The starting design was a 115-residue nanobody against a SUI1 domain-containing protein from Pyramidobacter. All structures and binding effects described here came from computation, not measurement.

Target sequence: MGLSREPARLSAKEPSRADAEPARDHALETAPLRLFLERKGRSGKNVTRLAGLPSGERSSRLVKELKQNLGCGAAIEEEDVFFQGDQRARLSKLLKDLGARNVKIV

Starting nanobody: EVQLVESGGGLVQAGESLRLSCAASGSNSRMQFMGWYRQPPGKQREGVAAILSLSFQTYAESVKGRFAISKANAKNTVYLQMNSLRPEDTAVYYCKVDRSDKEYWGQGTQVTVSS

Residues are numbered sequentially along each chain, not by an antibody scheme.

The nanobody sat against a helical face of the target. In CDR1, Arg30 and Gln32 hydrogen-bonded to target Asn69, and Phe33 rested on target Asp97. In CDR2, Leu52 lay against target Glu65, Asn69 and Leu98, and Phe56 against target Arg58, Arg61, Leu62 and Leu98, with hydrogen bonds alongside. CDR3 supplied salt bridges, from Lys96 to target Asp97 and from Asp98 and Glu103 to target Lys93.

## Mutant R30Q

Under R30Q, the predicted interface became neither clearly stronger nor weaker. The arginine's hydrogen bond to the backbone of target Asn69 disappeared, and glutamine found no lasting partner. The binder shifted, also losing the backbone hydrogen bond from its Ser55 to target Arg61. Neither bond seemed essential, and the starting design remained the baseline.

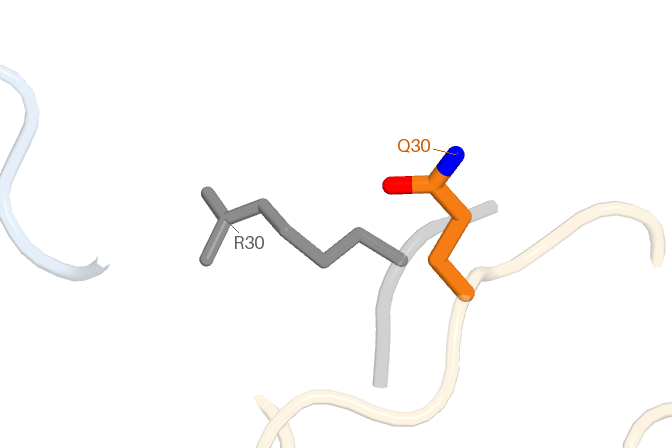
R30Q, with the old side chain in gray and the new in orange; target residues, blue in close-ups, are too distant to appear here. In every panel, a dashed line is a polar contact in that particular model; only those that persist from model to model count as bonds in the text.

## Mutant A50V

With A50V on the binder, predicted affinity decreased relative to the baseline. Ala50 in CDR2 had only grazed target Asp97, and with valine no reliable binding pose emerged. The branched side chain may have needed more room than was available.

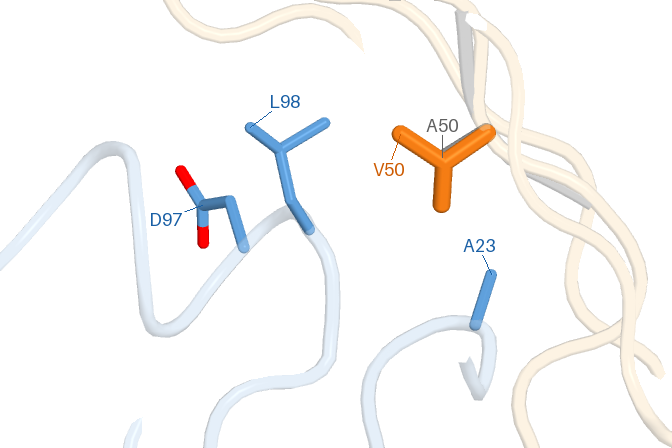
A50V laid onto the earlier pose, near target Ala23, Asp97 and Leu98.

## Mutant D98L

For the binder carrying D98L, modelled association was favored over the baseline. Asp98 in CDR3 had formed a salt bridge with target Lys93 but sat close to the like charge of target Asp97. Leucine instead packed against target Lys93 and Leu94. In the shifted pose, binder Lys96 settled onto target Asp97, while binder Ser55 lost its backbone bond. Less repulsion and more nonpolar contact probably outweighed the lost bridge. This mutant became the baseline.

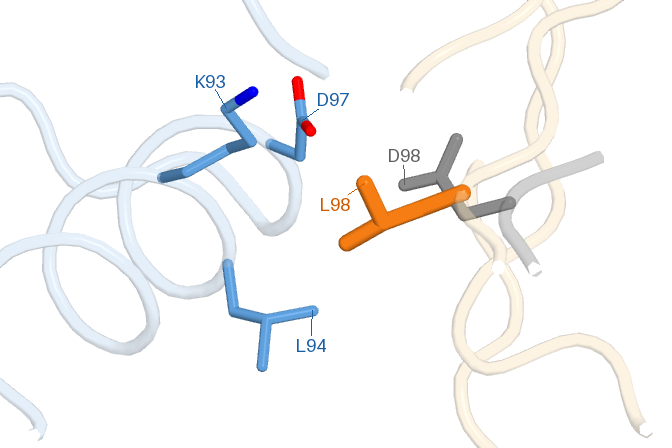
D98L beside target Lys93, Leu94 and Asp97.

## Mutant A50L

The computed binding outlook for A50L was strongly negative. Alanine had just brushed target Asp97 and Leu98, and leucine left no dependable pose. Together with the valine result, this suggested a tight space where more bulk cost more.

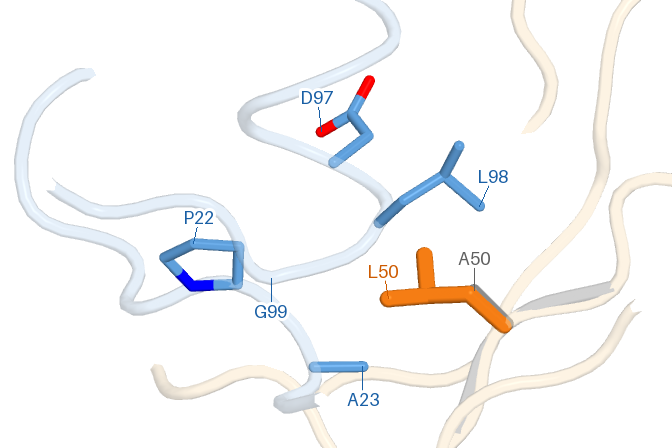
A50L laid onto the earlier pose, near target Pro22, Ala23, Asp97, Leu98 and Gly99.

## Mutant S55E

Under S55E, the predicted interface became weaker. Ser55 in CDR2 had hardly met target Arg61 and Glu65, whereas glutamate packed and formed salt bridges with target Arg58 and Arg61. The binder moved, however, and its Gln32 lost a backbone bond to target Asn69, its Ser53 a hydrogen bond to target Glu65, and its Phe56 contact with target Leu98. The attractive charge pairing apparently failed to repay those losses.

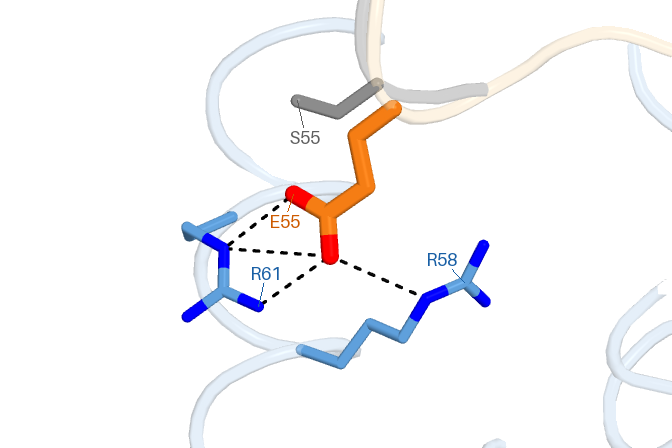
S55E with target Arg58 and Arg61.

## Mutant K96N

With K96N, predicted affinity fell far below the baseline. Lys96 in CDR3 had lain against target Asp97 and formed a salt bridge with it, and the mutant could not be placed with confidence. Asparagine is shorter and uncharged, so the loss of that pairing was a plausible cause.

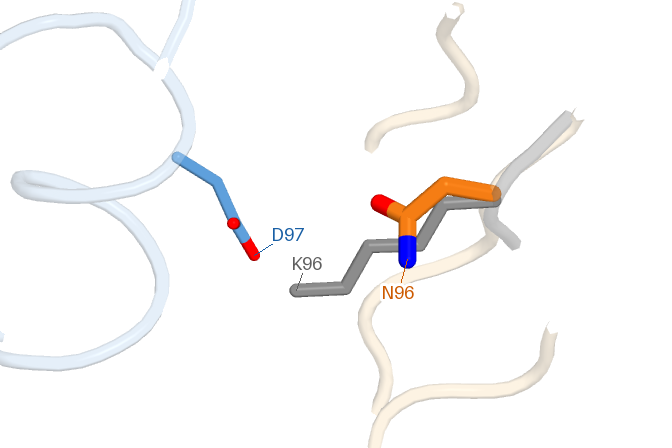
K96N laid onto the earlier pose, near target Asp97.

## Mutant F33L

For the binder carrying F33L, association was predicted to be more favorable than for the baseline. Phe33 in CDR1 had contacted target Asp97 and Leu98; leucine kept both and added target Leu94. As the pose adjusted, binder Ala50 packed against target Leu98 and the backbone of binder Tyr59 bonded to target Asp25, although binder Lys96 lost its packing and neared the like charge of target Lys93. The smaller side chain may have let the surfaces fit more closely. F33L joined D98L in the baseline.

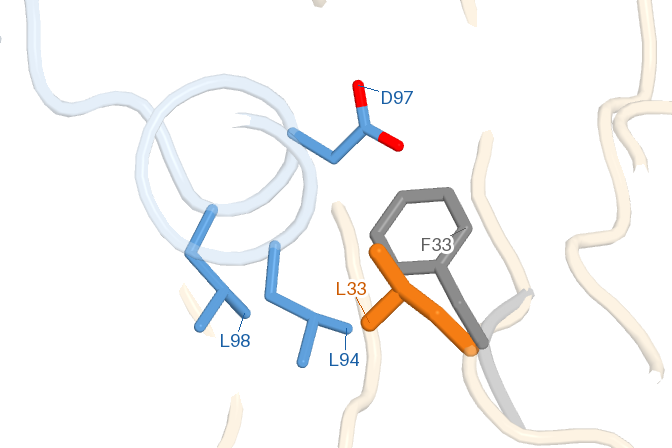
F33L against target Leu94, Asp97 and Leu98.

## Mutant Q32S

Q32S had a negative predicted binding outlook. Serine preserved this CDR1 position's backbone and side-chain hydrogen bonds to target Asn69, but not glutamine's packing against it. The pose shifted, and the new contacts of binder Ala50 and Tyr59 disappeared. Glutamine's length seemed to matter beyond its ability to hydrogen-bond.

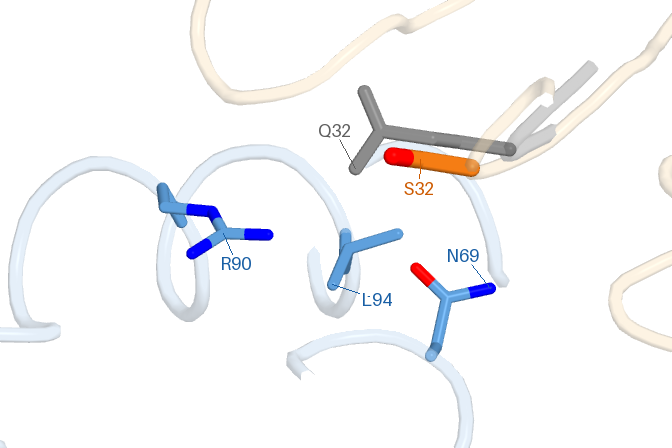
Q32S with target Asn69, Arg90 and Leu94.

## Mutant F56S

Under F56S, the modelled interface became much weaker. The CDR2 ring had spanned target Arg58, Arg61 and Leu62, and without it no convincing pose was found. Arginine stems and leucine offer a broad nonpolar surface, which a small polar serine presumably could not cover.

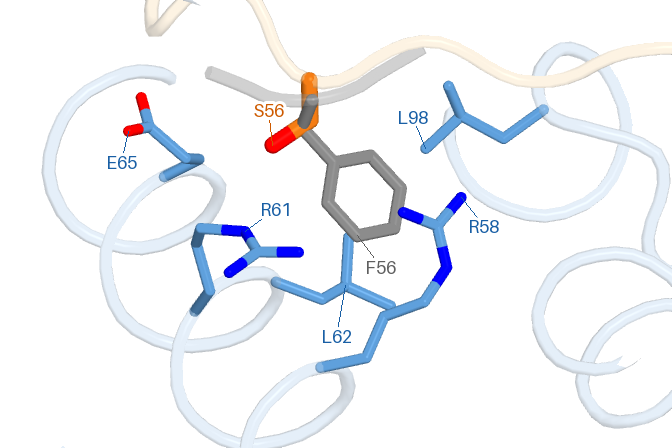
F56S laid onto the earlier pose, among target Arg58, Arg61, Leu62, Glu65 and Leu98.

## Mutant T58I

With T58I, computed affinity decreased sharply relative to the baseline. Thr58 in CDR2 had touched target Asp25 and Leu98 and hydrogen-bonded to the latter's backbone. Isoleucine packed against target Ala23 and Leu98 but had no hydroxyl for that bond. The binder shifted, losing hydrogen bonds from its Gln32 and Tyr59 and the packing of its Ala50. The hydroxyl may have helped to position the whole nanobody.

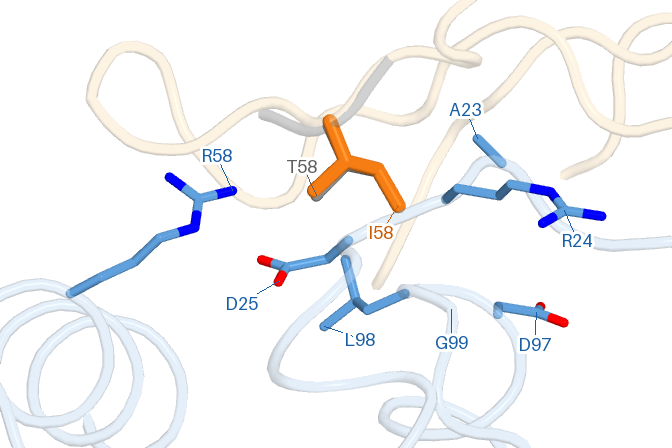
T58I with nearby target residues, including Ala23, Asp25 and Leu98.

## Mutant S53N

For the binder carrying S53N, predicted association was favored over the baseline. Ser53 in CDR2 had hydrogen-bonded to target Glu65. Asparagine kept that link, added bonds to the backbone of target Glu65 and to target Asn69, and packed against the latter. Binder Ser55 and Phe56 also engaged target Glu65 in the shifted pose, while binder Leu33 left target Leu94. The longer amide, both donor and acceptor, appeared well suited to bridging adjacent helical turns. S53N was carried into the baseline.

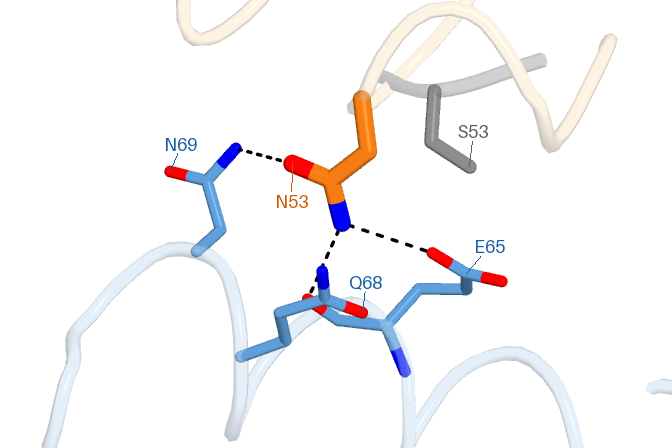
S53N beside target Glu65, Gln68 and Asn69.

## Mutant L52I

The modelled binding outlook for L52I was negative. Isoleucine kept this CDR2 position's contacts with target Asn69 and Leu98 but lost target Glu65. Binder Leu33 regained target Leu94, yet framework Tyr37 lost a hydrogen bond to target Asp97, and binder Asn53 and Lys64 lost packing. Branching nearer the backbone probably changed how the loop sat.

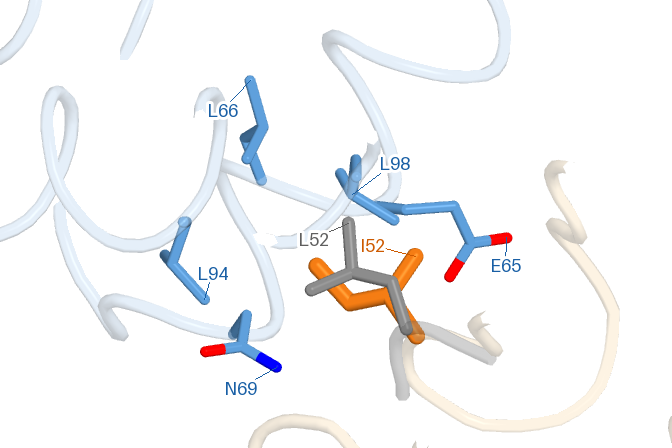
L52I among target Glu65, Leu66, Asn69, Leu94 and Leu98.

## Mutant L52W

Under L52W, the interface was predicted to become far weaker. Leucine had fitted between target Glu65, Asn69 and Leu98, whereas tryptophan yielded no trustworthy pose. Its double ring was probably too large for this space between helices.

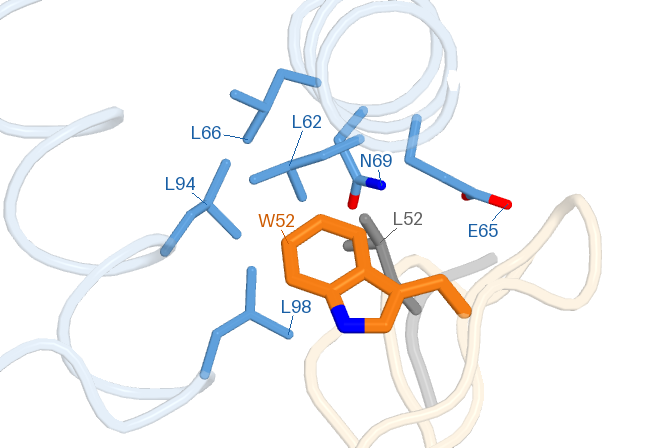
L52W with surrounding target residues, including Leu62, Glu65, Asn69 and Leu98.

## Mutant T58Y

With T58Y, predicted affinity dropped below the baseline. Tyrosine hydrogen-bonded to target Glu29 and lay against target Glu29, Leu98 and Gly99, but gave up threonine's bond to the backbone of target Leu98. Binder Asn53 also lost its packing on target Asn69. As with isoleucine, the missing backbone bond was a likely cost, perhaps partly offset here by the new contacts.

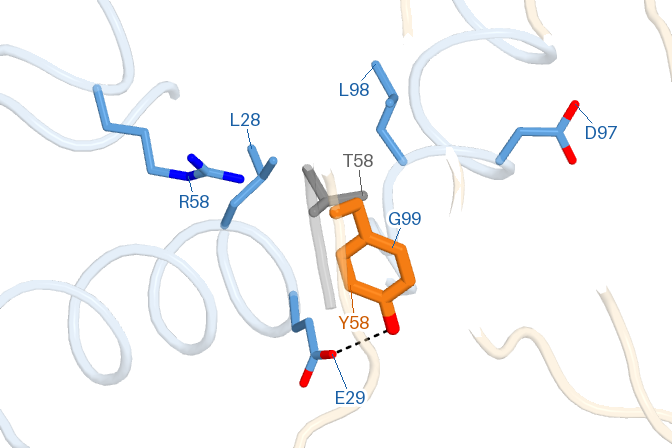
T58Y with nearby target residues, including Glu29, Leu98 and Gly99.

## Mutant F56M

For the binder carrying F56M, computed association was strongly disfavored relative to the baseline. Methionine still reached target Arg58, Leu62 and Glu65 but not Arg61, and the shifted binder lost the packing of its Asn53 on target Asn69. These modest changes did not fully explain so large a drop, though both replacements here pointed to a need for the flat ring.

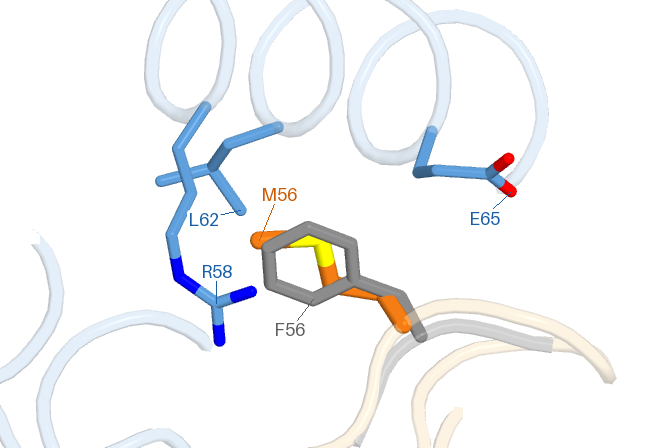
F56M against target Arg58, Leu62 and Glu65.

## Mutant L98I

The predicted binding outlook for L98I was unfavorable. The binder's Leu98 had contacted target Lys93 and Leu94, while isoleucine reached only Lys93. In the shifted pose, binder Leu33 picked up target Leu94 and binder Lys96 packed against target Asp97, apparently without compensating. Leucine's shape seemed to count along with its nonpolar character.

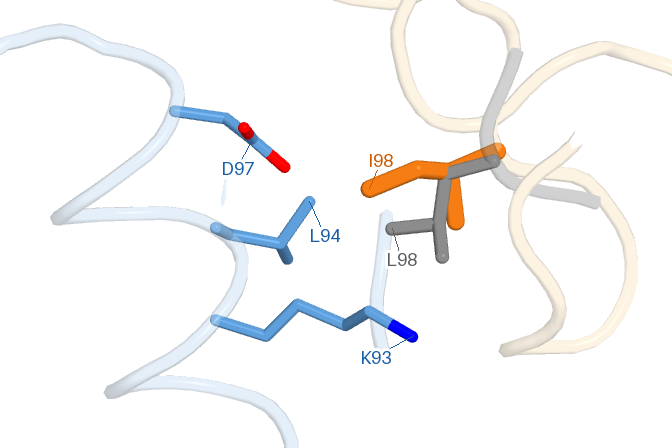
L98I beside target Lys93, Leu94 and Asp97.

## The final design

The best design was F33L+S53N+D98L, predicted to bind far better than the starting nanobody, with a confidently modelled interface.

Final sequence: EVQLVESGGGLVQAGESLRLSCAASGSNSRMQLMGWYRQPPGKQREGVAAILNLSFQTYAESVKGRFAISKANAKNTVYLQMNSLRPEDTAVYYCKVLRSDKEYWGQGTQVTVSS

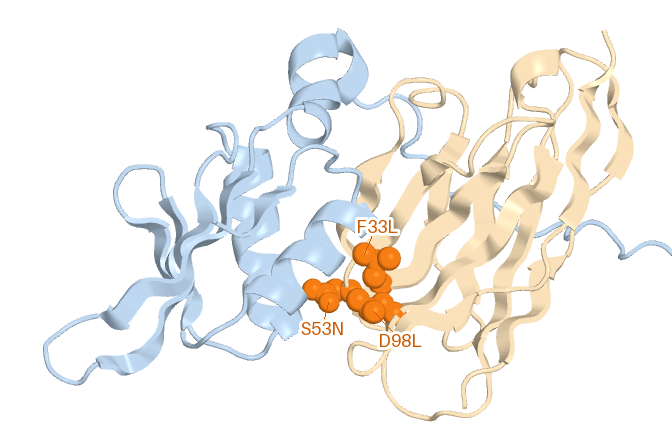
The final complex, with the target in pale blue, the binder in pale orange and the side chains of F33L+S53N+D98L as orange spheres.

## What the target favored

The predictions favored closely fitted nonpolar side chains at the center of the interface: leucines at binder positions 33, 52 and 98 around target Leu94 and Leu98, phenylalanine at 56 across target Arg58, Arg61 and Leu62, and a small alanine at 50.

Around these, they favored polar groups of the right reach: binder Gln32 and Asn53 on target Asn69, Asn53 also on target Glu65, and binder Thr58 on the backbone of target Leu98. The positive charge of binder Lys96 opposite target Asp97 also appeared important. Binder Lys64, Asp101 and Glu103 formed salt bridges with target Asp25, Arg90 and Lys93 respectively, but were never varied.

On the binder, the predictions argued against added bulk at 50 or 52, isoleucine at 52 or 98, shortening Gln32 or Lys96, removing the ring at 56 or replacing Thr58. They also disfavored the acidic residues seen at 55 and 98, even though both formed salt bridges.